The target was Hsp20, a bacterial small heat shock protein, and the binder was a nanobody of 122 residues.

Target sequence: MEDFDPANKIVLVHGIISDKIGKLIDYSEKMKRSISETSIPLMDIIDTGENLEIFAELPGVKLDDFNVLLYEEYLIIEGNKIADKPDCKVTFFRMERTFTPFRRIVRLPHEVDESDISAKLKDGVLIIKIKRK

Starting nanobody: QVQLAESGGGLVQAGGSLRLSCAASGRTDLIAEMGWFRQAPGKERDFVAGISMARGRKYYADSVKGRFTITRDNYKNTLYLQMDSLKPEDTAVYYCKGILIDPELYTISEVWGQGTLVTVSS

Modelled complex:
């Protein structure tokens, strides 16, 4: 099975204050009410000299379950991990997996070339490569 | 905590000019973007202009493009809106808005000022 390319999930955002784009920011008040239930994906950022490479752990997350926003110096990963519904009646004995909203905000350490971005989701890891300026 | 305070509203004749100011105080380091909105009587609050803090990118609503200029003074933490060629339809309460990004708390939020009235007479 081929790893899929979530490049259409990386949204370059300019002017986040307008009402039309502000819907992406509206999450803030709702997320505050459920903050004890919001997970923060673990993330590494490395500098290869030519690129910044970002690795975010999103185990069990589907392509349609998240978005990535690149705004100025910030990278924002937001989504919701949704459990599959059983096809039949079931009894639950242990429920430890996390199926919650998630958000990670990080300030990128260097300026980047927003026109040269690639990404893929492989083995539960979101891998984003952005060319440095 | 971030607080925004607008000033500079008033009465002006059509074709005239006004400059609005918005002073930011508190955790101004969290402000990622600032802008202006306006609300005419009986209408919803509409976007006017915005500016990003890191790169200074400016955005304008089509209705004010070429007439209004958004600027900021980094030393005073103050946002300005220069309004030229004013029309009666520009009459509204003008609000300053800030978008806050906290990468340590993973929060995105907004803050509003109290508003300042601009009246443009014909």
């Amino acid at each position: 099975m081929e790893d899929f390319d979530p490049a259409n999930k990386i949204v370059l955002v300019h002017g986040i204050i307008s009402d039309k784009i502000g819907k992406l920011i509206d999450y803030s008040e709702k997320m505050k009410r459920s903050i004890s239930e919001t997970s923060i994906p673990l993330m590494d950022i490395i500098d290869t000299g030519e690129n910044l490479e970002i690795f975010a752990e999103l185990p069990g997350v589907k392509l349609d379950d998240f978005n990535v926003l690149l705004y100025e110096e910030y990278l924002i990963i937001e989504g919701n991990k949704i459990a599959d519904k059983p096809d039949c009646k079931v009894t639950f004995f242990r429920m430890e997996r996390t199926f919650t909203p998630f958000r990670r905000i990080v300030r990128l350490p260097h300026e980047v070339d927003e026109s040269d971005i690639s990404a893929k989701l492989k083995d539960g890891v979101l891998i984003i490569k952005i060319k440095r300026k | 905590q971030v607080q925004l305070a607008e000033s500079g509203g008033g009465l002006v004749q059509a074709g005239g000019s006004l400059r609005l100011s918005c002073a930011a105080s508190g955790r101004t380091d969290l402000i990622a973007e600032m802008g202006w909105f306006r609300q005419a009587p009986g209408k919803e609050r509409d976007f006017v202009a915005g500016i990003s803090m890191a790169r200074g990118r400016k955005y304008y609503a089509d209705s004010v493009k070429g007439r209004f200029t958004i600027t900021r003074d980094n030393y005073k933490n103050t946002l300005y809106l220069q309004m030229d060629s004013l029309k009666p339809e520009d009459t509204a309460v003008y609000y300053c808005k800030g978008i806050l990004i906290d990468p340590e708390l993973y929060t995105i939020s907004e803050v509003w000022g109290q508003g300042t009235l601009v009246t443009v007479s014909s």

The site combined target strands bearing Tyr71, Tyr74 and Arg103 to Ile105 with loops around Ile16, Ile25 and Glu72. Numbering runs sequentially along each chain, without an antibody scheme. All structures, and the effect of every swap, were inferred from computer predictions rather than measured. Each round began from the best design so far, the parent.

## Round 1: positions 59 and 101

Swapping tyrosine 59 to phenylalanine (CDR2) and isoleucine 101 to valine (CDR3) raised predicted affinity. Phe59 gave up tyrosine's contacts with target His14 and Gly15, including a hydrogen bond. Val101 still met target Tyr71, Tyr74 and Ile105, while binder Ala32 and Ile99 gained contact with Tyr71, perhaps through closer seating. This variant became the parent.

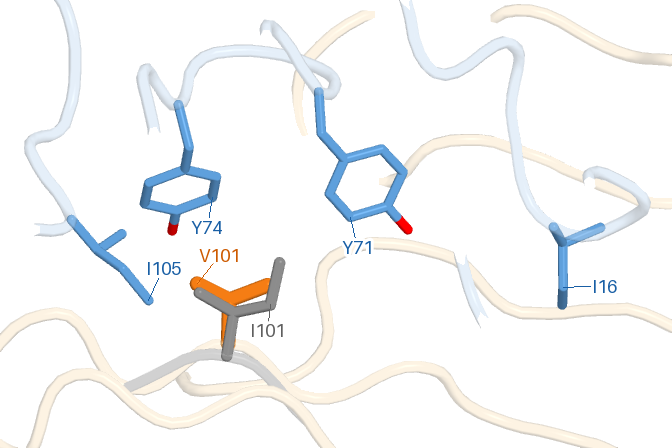
Isoleucine 101 to valine, with the old side chain gray, the new one orange, and target Ile16, Tyr71, Tyr74 and Ile105 blue. Throughout, dashed lines are the polar contacts of just the one model drawn; the text follows the consensus of the predictions, so the two can differ.

## Round 2: positions 33 and 107

Glutamate 33 to tyrosine (CDR1) came with threonine 107 to aspartate (CDR3), and predicted binding declined sharply. Binder Glu33 had hydrogen-bonded to target Tyr71 and the Ile16 backbone, while Thr107 only grazed the target. No reliable complex emerged, possibly because a bulky ring could not replace the carboxylate.

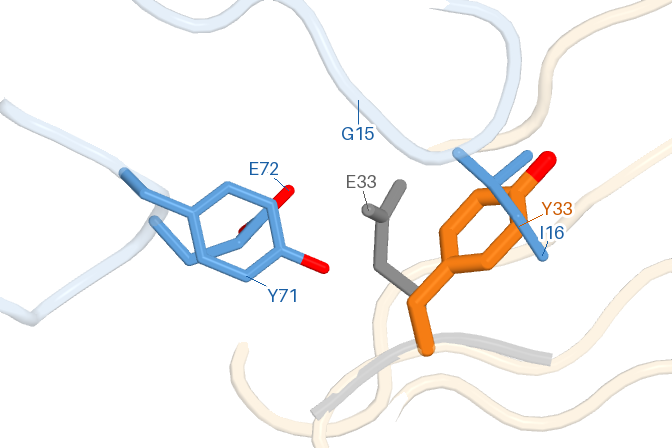
Glutamate 33 to tyrosine, overlaid on the parent's pose, near target Ile16, Tyr71 and Glu72.

## Round 3: positions 99 and 108

Modelled binding after isoleucine 99 to tryptophan and isoleucine 108 to asparagine, both in CDR3, was much weaker, with no dependable pose. Ile99 had rested against target Ile16, Ile21 and Tyr71, and Ile108 against Leu24, Ile76 and Ile105. These greasy surfaces may have rejected the extra bulk, the polar amide, or both.

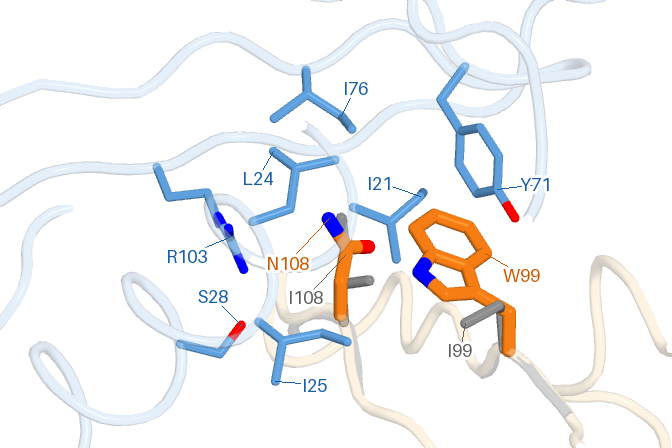
Isoleucine 99 to tryptophan and isoleucine 108 to asparagine, on the parent's pose, with target Ile21, Leu24, Tyr71 and Ile76.

## Round 4: positions 99 and 110

Given isoleucine 99 to leucine and glutamate 110 to aspartate in CDR3, the variant was expected to bind less well than the parent. Both kept their partners, and Leu99 also reached target Ile25, but binder Ile108 lost its backbone hydrogen bond to target Ser28. Small shape changes may have displaced the loop.

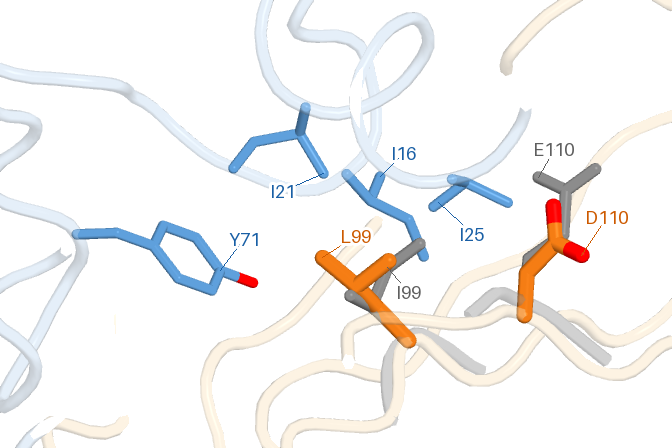
Isoleucine 99 to leucine and glutamate 110 to aspartate, beside target Ile16, Ile21, Ile25 and Tyr71.

## Round 5: positions 32, 52 and 54

Alanine 32 to isoleucine (CDR1), with serine 52 to valine and alanine 54 to glutamate (CDR2), brought a large predicted loss in binding and left the placement uncertain. The original small residues had sat by target Tyr71, Glu72 and Glu73, respectively. Crowding or repulsion between glutamates could explain the loss.

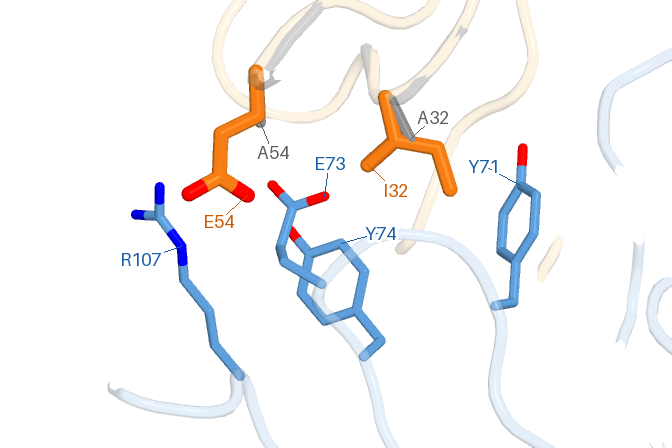
Alanine 32 to isoleucine and alanine 54 to glutamate, on the parent's pose, near target Tyr71, Glu73 and Tyr74.

## Round 6: positions 33, 52 and 54

Glutamate 33 to lysine, serine 52 to asparagine and alanine 54 to asparagine were together predicted to be very detrimental. No convincing complex formed. Lysine might seem suited to nearby target Glu72, but it cannot accept hydrogen bonds as binder Glu33 had. The larger CDR2 residues may also have contributed.

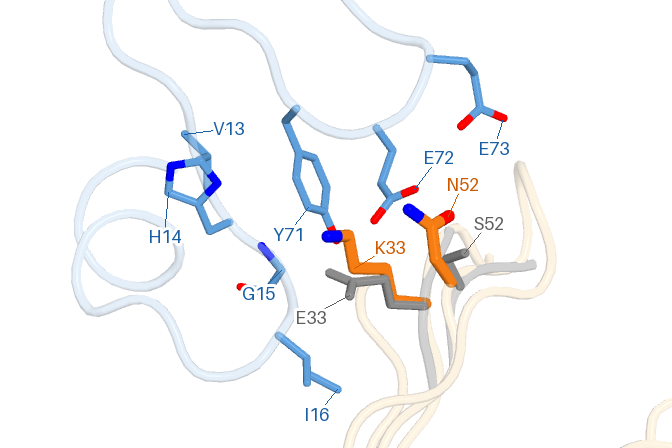
Glutamate 33 to lysine and serine 52 to asparagine, over the parent's pose, with target Ile16, Tyr71 and Glu72.

## Round 7: positions 57 and 103

Swapping arginine 57 to tyrosine (CDR2) and proline 103 to glycine (CDR3) greatly lowered predicted affinity. Removing the positive charge near target Lys133 did not secure a reliable pose. Binder Pro103 had lain against target Tyr74, and glycine probably sacrificed both that contact and loop rigidity.

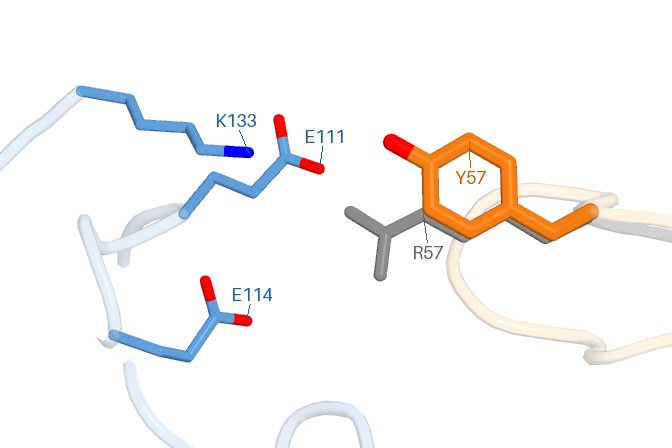
Arginine 57 to tyrosine, overlaid on the parent's pose, near target Glu111, Glu114 and Lys133.

## Round 8: positions 35 and 97

Glycine 35 to aspartate (CDR1) accompanied lysine 97 to tyrosine (CDR3), and computed binding declined. Both new residues touched target Ile16, as lysine had and glycine scarcely did. However, binder Glu33 lost packing against target Ile16, Tyr71 and Glu72, suggesting that the added bulk disturbed it.

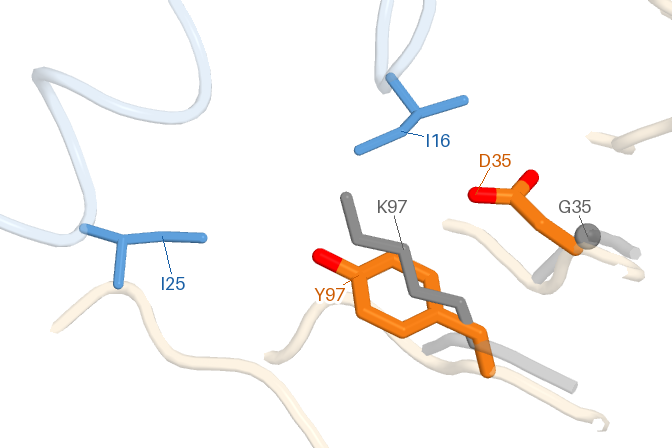
Glycine 35 to aspartate and lysine 97 to tyrosine, beside target Ile16 and Ile25.

## Round 9: positions 106 and 110

After tyrosine 106 to phenylalanine and glutamate 110 to aspartate in CDR3, predicted binding was far weaker, without a credible pose. Tyr106 had lain along target Ile40 and Arg103 to Ile105, and Glu110 against Ile25. Asp110 had allowed docking in round 4, casting suspicion on the lost hydroxyl, although the contacts showed no role for it.

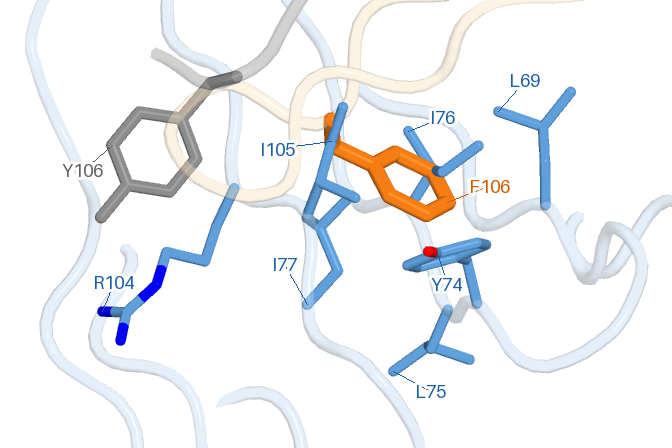
Tyrosine 106 to phenylalanine, on the parent's pose, with target Ile76, Arg104 and Ile105.

## Round 10: positions 32 and 99

With alanine 32 to proline and isoleucine 99 to leucine, expected binding fell far short of the parent's. Pro32 reached beyond target Tyr71 to Glu72 and Tyr74, and Leu99 kept isoleucine's partners, but binder Tyr106 lost target Ile105. The contacts did not explain so large a drop.

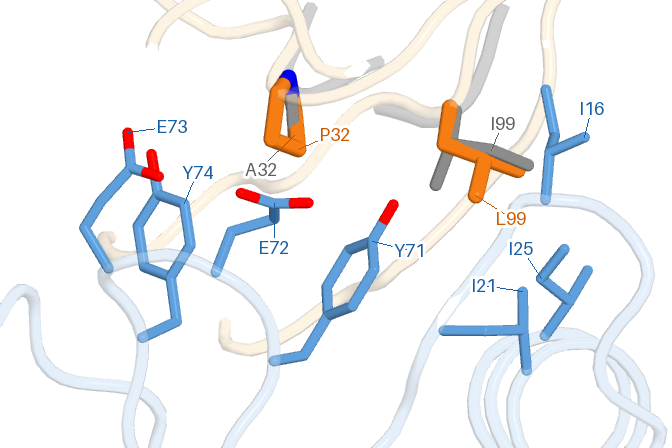
Alanine 32 to proline and isoleucine 99 to leucine, near target Ile16, Tyr71, Glu72 and Tyr74.

## Round 11: positions 33 and 101

Glutamate 33 to alanine plus valine 101 to isoleucine produced a large loss in modelled binding. Ala33 lost glutamate's hydrogen bonds and only brushed target Tyr71. The nanobody shifted, leaving Ile101 with target Tyr74 alone. Since the starting design had accommodated Ile101, the missing carboxylate was the likelier cause.

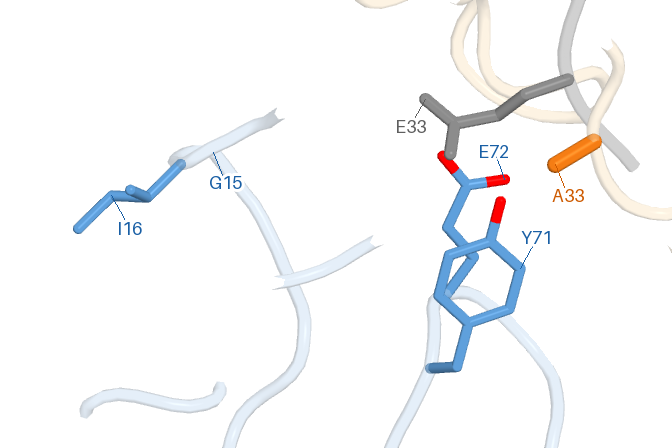
Glutamate 33 to alanine, with target Gly15, Ile16, Tyr71 and Glu72.

## Round 12: positions 103, 107 and 108

Proline 103 to arginine, threonine 107 to methionine and isoleucine 108 to methionine were predicted to harm binding severely. The variant found no trustworthy pose. Long, flexible side chains may have poorly replaced the compact Pro103 on target Tyr74 and Ile108 on target Leu24 and Ile76.

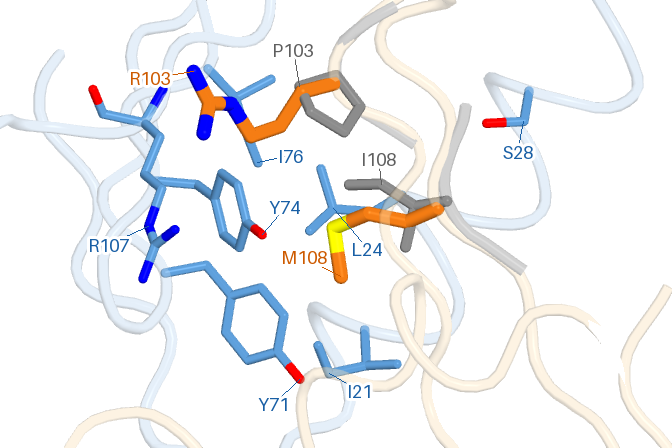
Proline 103 to arginine and isoleucine 108 to methionine, over the parent's pose, near target Leu24, Tyr74 and Ile76.

## Round 13: positions 99 and 107

Isoleucine 99 to valine with threonine 107 to leucine kept predicted affinity near baseline. Val99 retained target Ile16, Ile21 and Tyr71, perhaps because it branches like isoleucine. Leu107 made firmer contact than threonine, against target Ser28 and Lys32, without net benefit. The parent stayed unchanged.

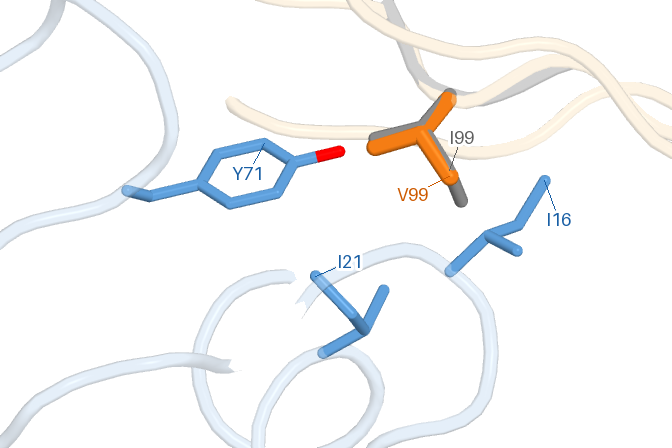
Isoleucine 99 to valine, beside target Ile16, Ile21 and Tyr71.

## Round 14: positions 54 and 106

Alanine 54 to serine was paired with tyrosine 106 to glutamine, and predicted binding improved. Where alanine had only skimmed the target, Ser54 hydrogen-bonded to its Glu72 and Glu73. Gln106 kept most of tyrosine's contacts and added a hydrogen bond to the target's Ile105 backbone. Either new polar group could have helped, and both entered the new parent.

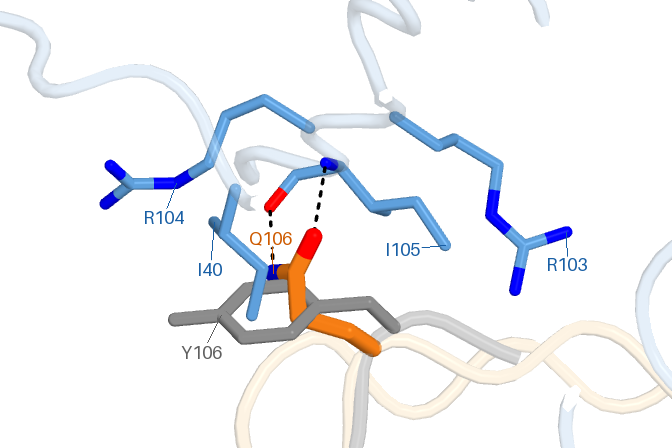
Tyrosine 106 to glutamine, with target Ile40, Arg103, Arg104 and Ile105.

## Round 15: positions 57 and 109

Computed binding after arginine 57 to serine (CDR2) and serine 109 to leucine (CDR3) was about the same. Ser57 lost arginine's hydrogen bond to target His14, while Leu109 gained contact with target Asp26. The effects may have been small or offsetting, and neither swap was kept.

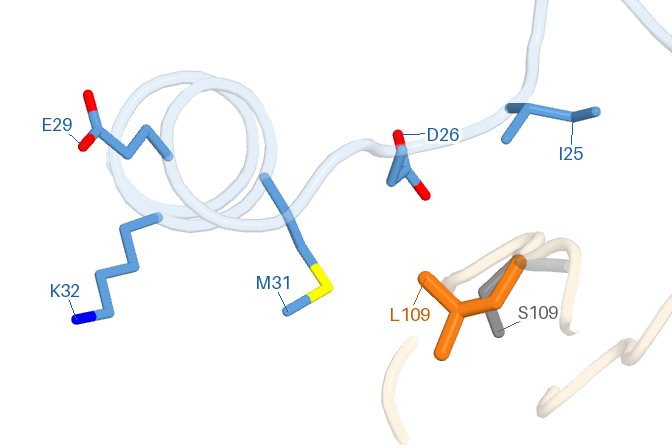
Serine 109 to leucine, near target Ile25, Asp26 and Glu29.

## Round 16: positions 33, 101 and 103

Given glutamate 33 to aspartate, valine 101 to proline and proline 103 to lysine, the variant was expected to trail the parent badly. Its docking was unresolved. Aspartate may have been too short to reach the target's Gly15 and Ile16 backbone, while the CDR3 swaps replaced residues that had covered target Tyr74.

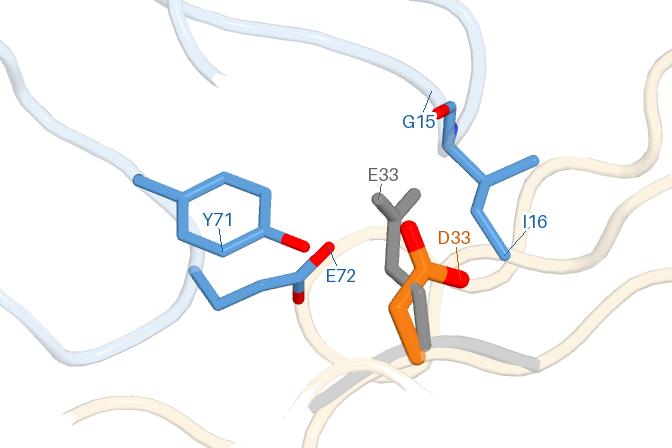
Glutamate 33 to aspartate, on the parent's pose, with target Gly15, Ile16 and Tyr71.

## Round 17: positions 32 and 59

Alanine 32 to tyrosine and phenylalanine 59 to tyrosine led to a large predicted loss, with no settled pose. Phe59 had by now been touching target His14 and Gly15, as Tyr59 originally did. The likelier problem was therefore a large ring where binder Ala32 had met target Tyr71.

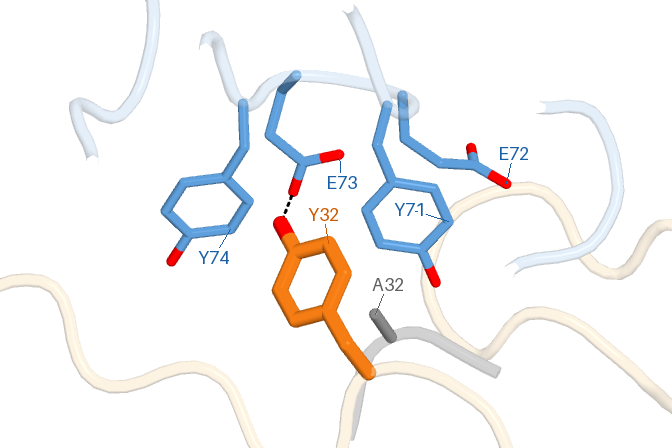
Alanine 32 to tyrosine, beside target Tyr71, Glu72, Glu73 and Tyr74.

## Round 18: positions 29, 52 and 57

Aspartate 29 to threonine (CDR1), serine 52 to threonine and arginine 57 to histidine were together predicted to benefit binding. Thr52 kept serine's hydrogen bond to target Glu72 and added packing. Binder Ser54 traded its earlier hydrogen bonds for a backbone bond to Glu72, and Arg55 gained one too. Thr29 newly grazed target Tyr74, while His57 lost arginine's bond to target His14. A better CDR2 fit around Glu72 may explain the gain, and all three swaps were kept.

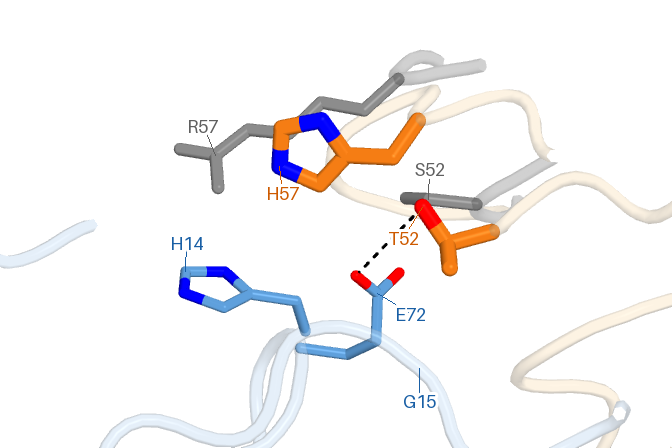
Serine 52 to threonine and arginine 57 to histidine, near target His14, Gly15 and Glu72.

## What the target wants

The best design came from round 18 and carried Thr29, Thr52, Ser54, His57, Phe59, Val101 and Gln106. It had a confidently modelled interface and far better predicted binding than the start.

Final nanobody: QVQLAESGGGLVQAGGSLRLSCAASGRTTLIAEMGWFRQAPGKERDFVAGITMSRGHKFYADSVKGRFTITRDNYKNTLYLQMDSLKPEDTAVYYCKGILVDPELQTISEVWGQGTLVTVSS

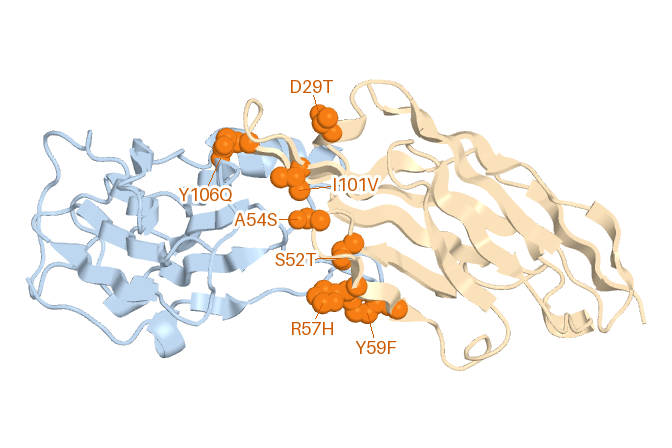
The final complex, with the target pale blue, the binder pale orange and side chains differing from the start as orange spheres.

Because swaps came in groups, preferences at single positions remain inferences. The predictions favored glutamate at binder position 33, bridging target Tyr71 and the backbone near Ile16, with a small alanine at 32. They favored small hydroxyl residues at binder 52 and 54 around target Glu72, alongside Arg55, which formed a salt bridge with target Glu114.

In CDR3, they favored isoleucine or valine at 99 against target Ile16, Val101 and Pro103 against target Tyr74, and Ile108 against target Leu24 and Ile105. Binder position 106 appeared to suit a polar tip, with glutamine bonding to the target's backbone. Positions 57, 107 and 109 seemed more permissive.

The predictions argued against replacing binder Glu33, Pro103 or Ile108, enlarging Ala32, adding bulk at 35, 97 or 99, and placing an acidic residue opposite target Glu72 and Glu73.